# Minibinder variants against corrinoid adenosyltransferase

Target, a corrinoid adenosyltransferase from the PVC group (possibly one domain): MNDHGITSLTGGESLDKSAPIICAVGSMDELNAALGLLRAILPAGPDAEQVAEWQRQTLRIGAELATGRAQLPAEAVAALDRQLVEREAALPPPDGFVLPGNNETTARAHWARVMCRRAERTVVAVRATHPERVFPATLAWLNRLSSCLFALARAYEPQ

Starting minibinder, 63 residues: GLEERHKKILKKAKKKMKKMGFSKKDIKKVLKEIKQLQKEMPNDENLEDMAAYLILVAWIDKN

Co-folded model of the target and the binder:
Amino acid sequence: MNDHGITSLTGGESLDKSAPIICAVGSMDELNAALGLLRAILPAGPDAEQVAEWQRQTLRIGAELATGRAQLPAEAVAALDRQLVEREAALPPPDGFVLPGNNETTARAHWARVMCRRAERTVVAVRATHPERVFPATLAWLNRLSSCLFALARAYEPQ
Amino acid sequence: GLEERHKKILKKAKKKMKKMGFSKKDIKKVLKEIKQLQKEMPNDENLEDMAAYLILVAWIDKN
């Protein structure tokens, strides 16, 4: 009856009976893949390096969900806040709605953004049923990452 | 050291996946992914927990 492998992997928790944790683990995997899709077409440089670092943080969040142990570095959210300030400072004021898809880079950045928002919702669902598995920094990080991806998409708009 | 720690993580992961009923083919595949993780983040203190995450993702793919 129990999935012995799942229970053993998670230290005896009834993880296989909780759809929210499974959904959140899956959505973190999807977010990492979406970030990888974006990174694959970015030119070598600071943007690609930053996306790779974001991908490493998604692995840490996946580990938190799987084990219940905190993994994000203490500075992770502050680092995103600085990145967002820097990116927004380099952009003109927003001037209205832009349909995603004007080029491959902006399309992939927007895709990663909405996958990040989806992942955030699944982690909120985990917090409702297994609050000991969700750390406040994780939700803050996912929220800030979606803003960083929006700014990155704007930076690559043709104009 | 570092190499010994990495080997220990792989041994534990292999043992756990056998208990979970993974095929030999799937075990080799996930161990390859864990080795790549070890290359990307060799000194990360949480590599074992990240390996657990990768195993869980692979389990989801099969179930």
């Amino acid at each position: 009856m129990n999935d012995h492998g799942i229970t053993s992997l998670t230290g005896g928790e009834s993880l296989d009976k909780s759809a929210p944790i499974i959904c959140a683990v899956g959505s973190m995997d999807e977010l990492n893949a979406a970030l990888g899709l974006l990174r694959a077409i970015l030119p070598a440089g600071p943007d690609a390096e930053q996306v790779a670092e974001w991908q490493r943080q998604t692995l840490r969040i996946g580990a938190e969900l799987a084990t219940g142990r905190a993994q994000l570095p203490a500075e992770a959210v502050a680092a995103l806040d600085r990145q967002l300030v820097e990116r927004e400072a380099a952009l003109p004021p927003p001037d209205g709605f832009v349909l995603p898809g004007n080029n491959e880079t902006t399309a992939r950045a927007h895709w990663a953004r909405v996958m990040c928002r989806r992942a955030e919702r699944t982690v909120v669902a985990v917090r409702a049923t297994h609050p000991e598995r969700v750390f406040p920094a994780t939700l803050a990080w996912l929220n800030r990452l979606s803003s960083c991806l929006f700014a990155l998409a704007r930076a690559y708009e043709p104009q | 050291g570092l190499e010994e720690r990495h080997k220990k993580i792989l041994k534990k992961a292999k043992k756990k996946m056998k208990k979970m009923g993974f095929s030999k083919k799937d075990i080799k595949k996930v161990l390859k992914e864990i080795k790549q993780l070890q290359k990307e983040m060799p000194n990360d203190e949480n590599l074992e927990d990240m390996a657990a995450y990768l195993i869980l993702v692979a389990w989801i793919d099969k179930n």

The site is mostly helical. Binder helix 3 lies across target I6, L9, I22, V25, L59 and G62, while helix 1 also meets L9. The stretch from binder helix 2 into helix 3 faces target R56, R60, R69 and Q71.

Structures and outcomes are computed, so every change in binding is a prediction rather than a measurement. Each variant is made from and compared with the template, the best design so far.

Variant 1. D49N, in helix 3, is expected to hurt. The aspartate rests against target T67, forms a salt bridge with R69 and hydrogen-bonds to Q71. Asparagine, similar in size but neutral, keeps the T67 and Q71 contacts and loses the bridge, which suggests that the charge matters here. The starting design remains the template.

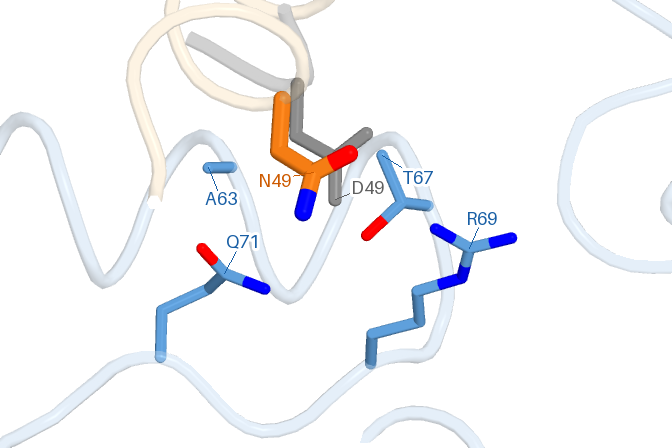
D49N beside target T67, R69 and Q71, with the old side chain in gray, the new one in orange and target residues in blue. Here and below, any dashes link polar atoms that lie close in one sampled model; a bond that most other predictions lack is treated as absent in the text.

Variant 2. D44G, in the loop before helix 3, is predicted to be harmless. Glycine gives up the salt bridge to target R60, but neighboring binder E45 pairs with that arginine instead, which may cover the loss. With no gain, the swap is not carried forward.

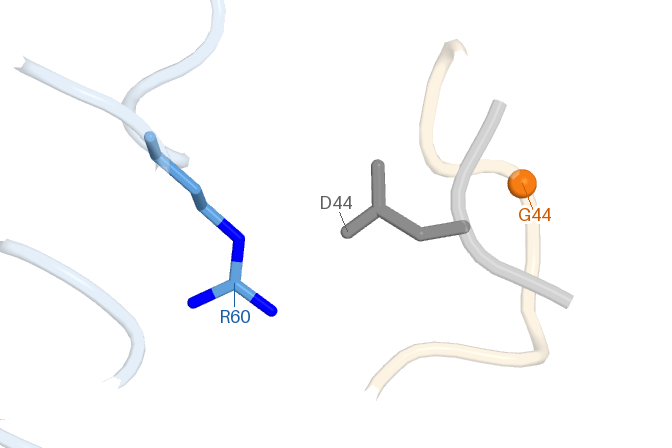
D44G next to target R60.

Variant 3. With E40Y, in helix 2, the design is expected to be a weaker binder. The glutamate pairs with the positive charge of target R56, whereas tyrosine only grazes it. New contacts from helix 3 to target A66 and K17 apparently do not make up for the lost pairing.

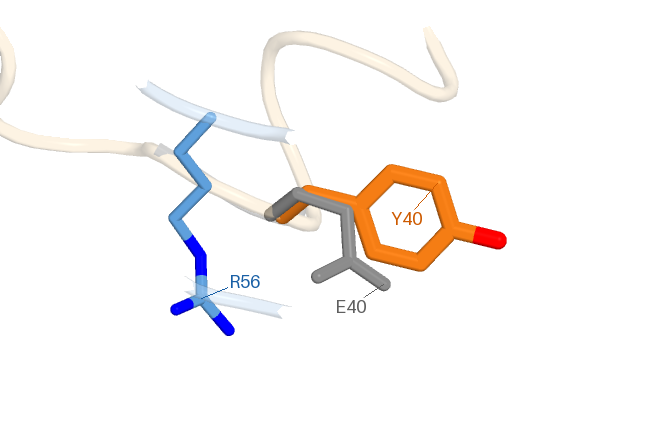
E40Y and target R56.

Variant 4. K19L in helix 1 and M50Q in helix 3 are together predicted to be harmful. Position 19 loses a faint contact with target S8, position 50 moves from target R60 to A63, and binder N46 loses its hydrogen bond to target Q71. A polar glutamine may suit this spot less well than methionine, but the two swaps are not tested separately.

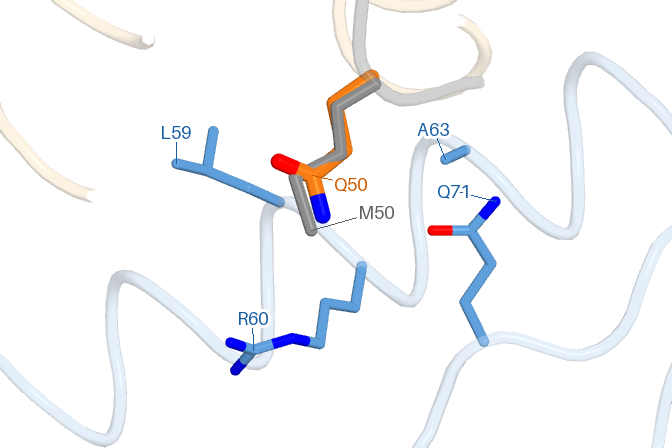
M50Q among target L59, R60, A63 and Q71.

Variant 5. K16A, in helix 1, is expected to make little difference. The lysine lies against target L9, while alanine only brushes I6 and T10. Binder K12 picks up target I6, and binder K19 and M20 reach target T10, so the helix may simply trade one set of contacts for another. The template is unchanged.

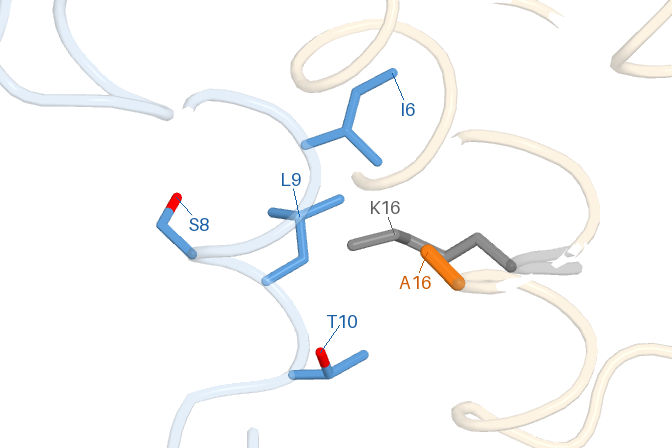
K16A near target I6, S8, L9 and T10.

Variant 6. K19T is predicted to be harmless, and is not kept. Lysine and threonine both make only glancing contact with target S8, so this helix 1 position seems to have little to lose.

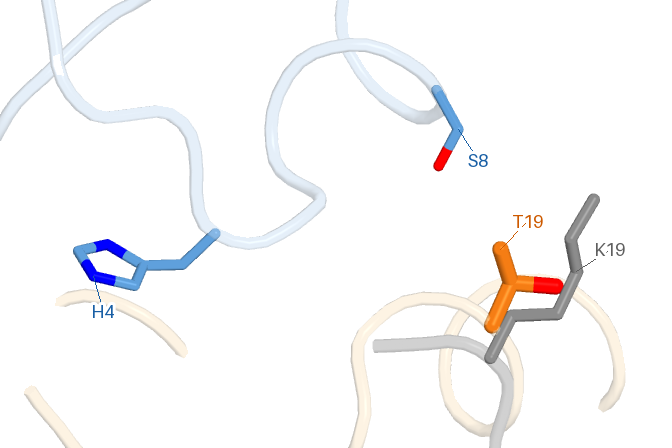
K19T beside target H4 and S8.

Variant 7. K19H is expected neither to help nor to hurt. Histidine skims target H4 as well as S8 without settling against either, as fits a position at the rim of the interface. The template keeps its lysine.

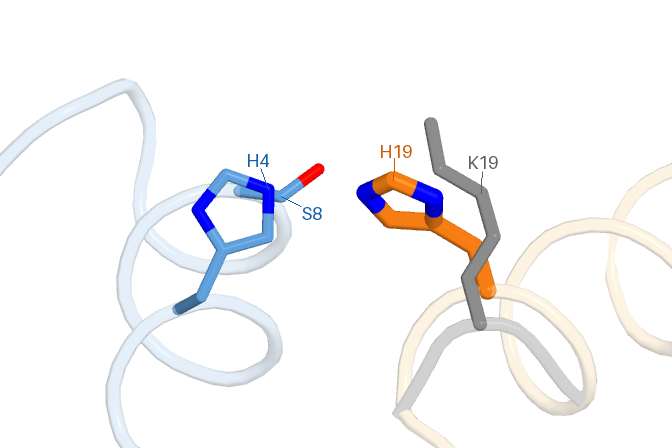
K19H with target H4 and S8.

Variant 8. M50I, in helix 3, is predicted to be helpful. Methionine lies against target R60, whereas isoleucine meets the neighboring L59. A compact, branched hydrocarbon against a leucine is plausibly a better hydrophobic match than a flexible methionine along an arginine. This variant becomes the template.

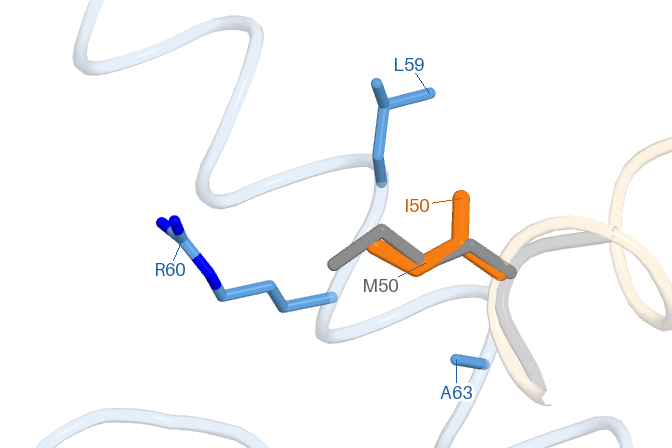
M50I facing target L59, R60 and A63.

Variant 9. L56F, in helix 3, is expected to hurt. Leucine sits in the hydrophobic patch formed by target L9, I22 and V25. Phenylalanine keeps these partners and adds I21 and A66, so the contacts alone do not explain the result. The larger, rigid ring may fit the space less comfortably.

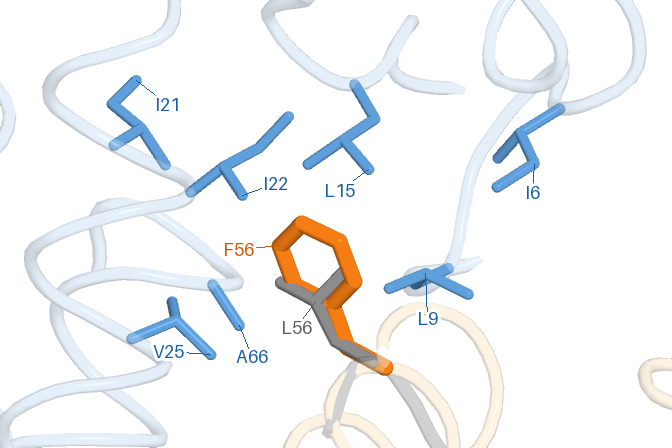
L56F among target L9, I21, I22, V25 and A66.

Variant 10. A52F and Y53F, both in helix 3, are together predicted to be neutral. Position 52 goes from marginal contact to resting on target T10 and A66. At 53, the ring stays against target V25, L59 and G62 and adds M28, but without the hydroxyl it cannot hydrogen-bond to the backbone of target D29. That bond may be dispensable, or the added packing may offset its loss. Neither swap is kept.

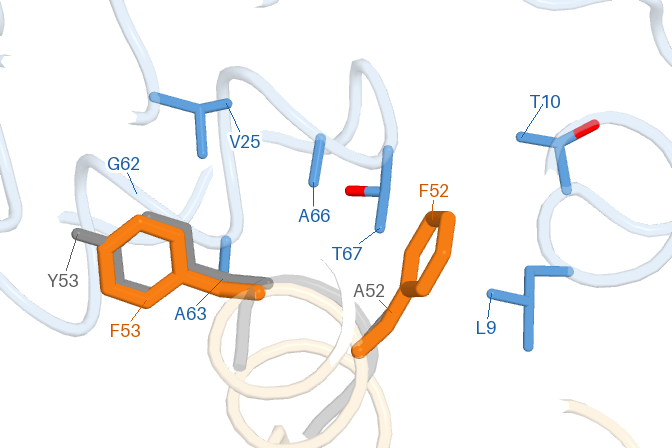
A52F and Y53F with target T10, V25, G62 and A66.

Variant 11. Combining D49Y and I60M, at opposite ends of helix 3, is expected to give a weaker binder. Tyrosine lies against target G5, T67, R69 and Q71, but loses the salt bridge to R69 and the hydrogen bond to Q71. Methionine retains target I22 and V25, adding G26 and a backbone hydrogen bond to K17. The lost charge is a likely cause, given variant 1, though I60M may contribute.

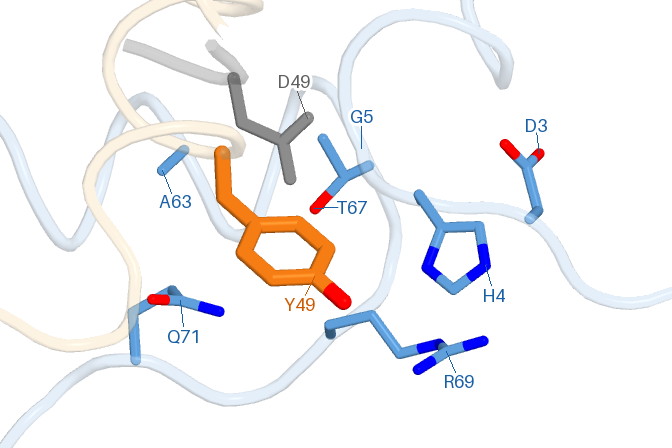
D49Y near target G5, T67, R69 and Q71.

Variant 12. W59Y, late in helix 3, is predicted to be harmless. Tyrosine preserves the contact with target I6 and also reaches M1, so a smaller aromatic seems to serve about equally well. Tryptophan stays in the template.

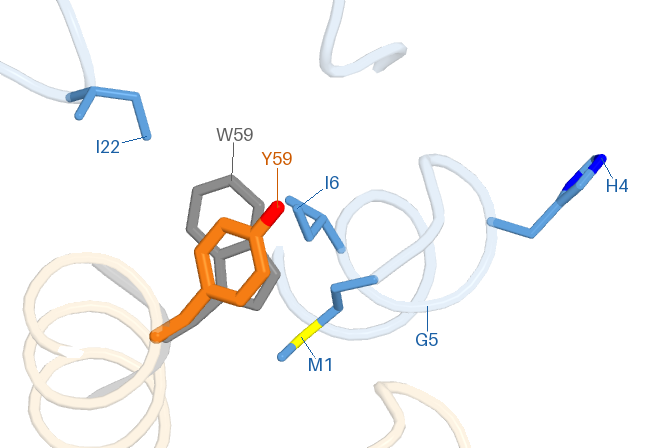
W59Y beside target M1 and I6.

Variant 13. M20K in helix 1, paired with D49N, is expected to hurt. Position 20 trades hydrophobic contact with target L9 for contact with S8, including a hydrogen bond to its backbone. Asparagine again forfeits the salt bridge to target R69. D49N is already unfavorable alone, so the effect of M20K is unclear, beyond failing to rescue it.

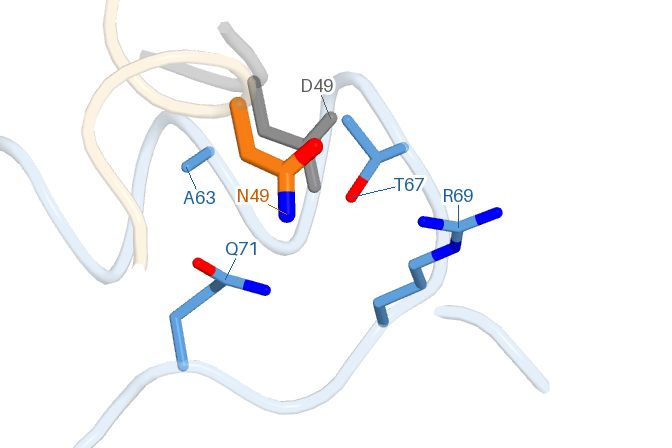
D49N with target A63, T67, R69 and Q71.

Variant 14. E40I is predicted to be harmful. Isoleucine hardly reaches target R56 and cannot replace the glutamate's salt bridge. An aromatic and an aliphatic side chain both fall short at this helix 2 position, pointing to the missing negative charge as the shared cause.

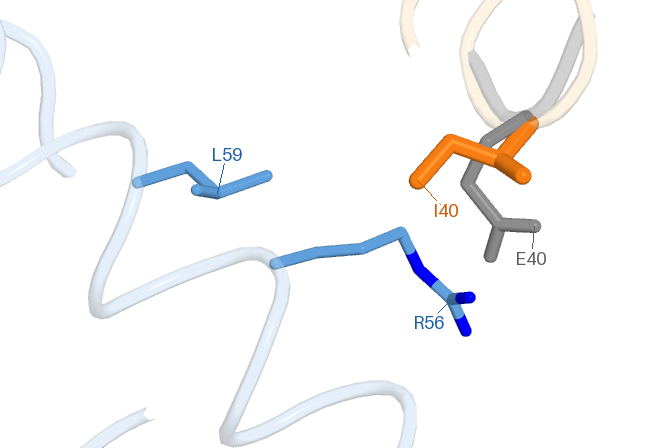
E40I near target R56 and L59.

Variant 15. With Y53N, the design is expected to be a much weaker binder. Tyrosine spans target V25, L59 and G62 and hydrogen-bonds to the backbone of D29. The short, polar asparagine reaches only G62 and A63, probably leaving hydrophobic surface in the middle of the site poorly covered.

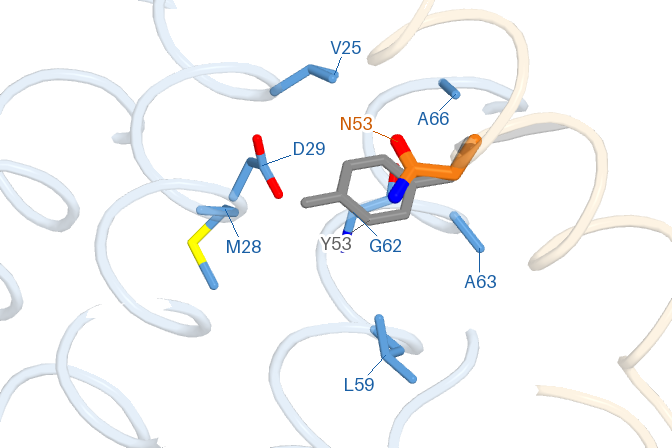
Y53N among target V25, D29, L59, G62 and A63.

Variant 16. D49I is expected to hurt a great deal. Isoleucine touches target A63, T67, R69 and Q71, but offers neither a charge for R69 nor a hydrogen bond for Q71. Asparagine keeps the latter, which may explain its smaller penalty in variant 1.

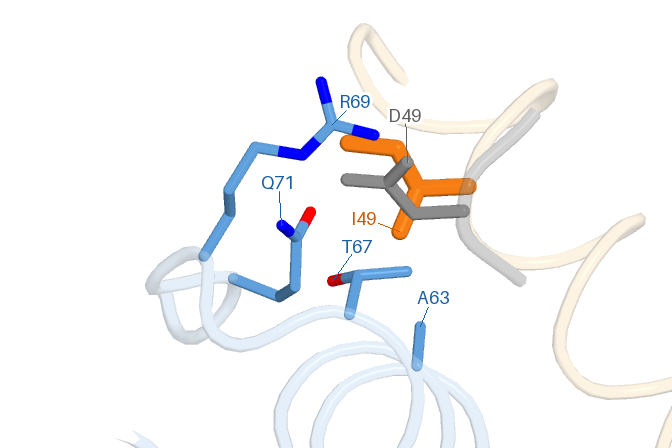
D49I facing target A63, T67, R69 and Q71.

Variant 17. Y53I is predicted to be very harmful. Like asparagine, isoleucine meets only target G62 and A63, giving up V25, L59 and the bond to D29. Binder I60 also loses touch with target V25. Hydrophobicity alone appears insufficient: the position seems to need the reach of an aromatic ring.

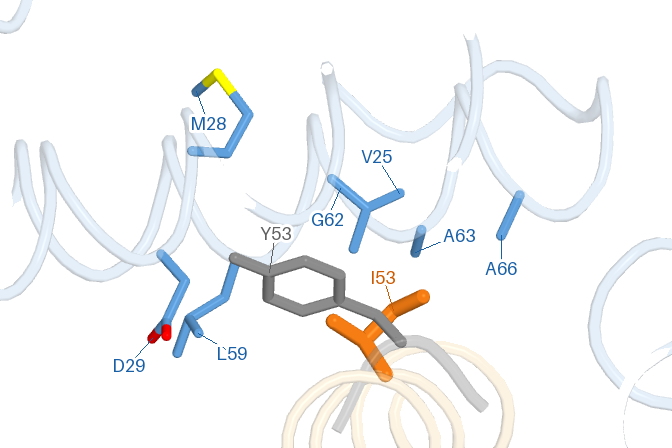
Y53I with target V25, D29, L59, G62 and A63.

Variant 18. D49E, together with N63K at the binder's C-terminus, is expected to help. The longer glutamate keeps the contact with target T67 and the salt bridge to R69, and now lies along R69 and A70, while the hydrogen bond to Q71 goes. Binder N46 likewise moves from target Q71 to A70, and binder I50 adds target R60 and A63. The new lysine only grazes target I22, where asparagine had no steady partner. Most of the change surrounds position 49, but neither swap is tested alone. Both enter the template.

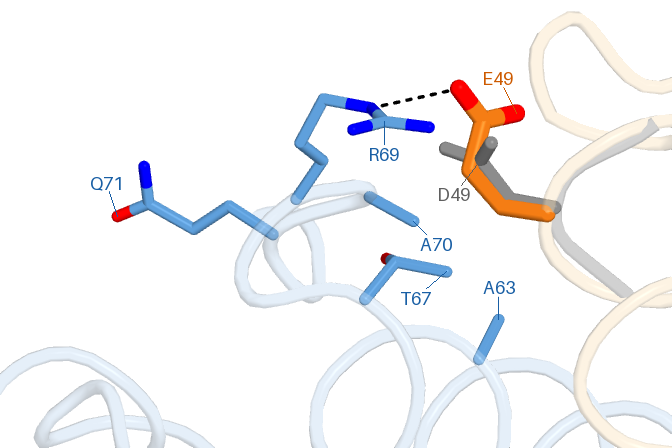
D49E beside target T67, R69, A70 and Q71.

Variant 19. D44Y, in the loop, is expected to give a much weaker binder. Tyrosine rests against target R60 instead of forming a salt bridge, and hydrogen-bonds to Q71. The binder shifts on the site, with its M20 leaving target G5 and L9 and its N46 leaving target A70. Since glycine is tolerated here in an earlier template, the ring's bulk and the shift are likelier causes than the lost charge alone. The swap is dropped.

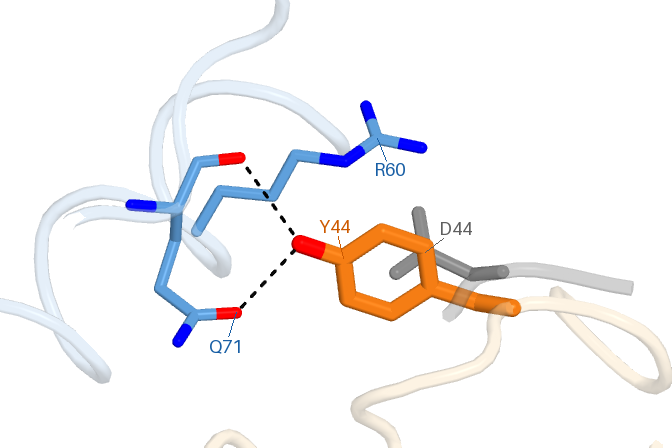
D44Y next to target R60 and Q71.

The best design overall is variant 18, which carries D49E, M50I and N63K. It is expected to be a much stronger binder than the starting design, and its interface is predicted with confidence.

Final sequence: GLEERHKKILKKAKKKMKKMGFSKKDIKKVLKEIKQLQKEMPNDENLEEIAAYLILVAWIDKK

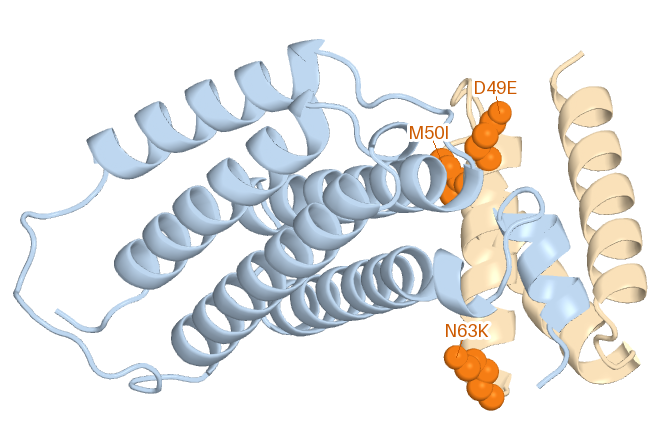
The whole final complex, with the target in pale blue, the binder in pale orange and the side chains that differ from the start as orange spheres.

The predictions favor a binder whose helix 3 carries the interface, with an aromatic ring at 53 reaching target V25 and L59. Tyrosine serves there, as does phenylalanine in the company of A52F. Position 50 favors isoleucine against target L59, and position 56 favors leucine over phenylalanine against target L9, I22 and V25. Binder M20, I60 and either tryptophan or tyrosine at 59 extend this hydrophobic face.

Beside that face, the predictions favor acids opposite the target's arginines. Binder position 49 needs a carboxylate for target R69, with glutamate, alongside N63K, faring best. Glutamate is also preferred at binder position 40, although its bridge to target R56 is not among the final model's steady contacts. Binder D44 pairs with target R60 but can give way to glycine, perhaps because binder E45 stands in. Binder positions 16 and 19 tolerate the single swaps tried.

The changes predicted to be worth avoiding are uncharged residues at binder positions 40 and 49, short side chains at 53, and bulky rings at 44 and 56, even where they add contacts. The final model also leaves binder D61 close to target D29, a pairing of like charges that no variant tests.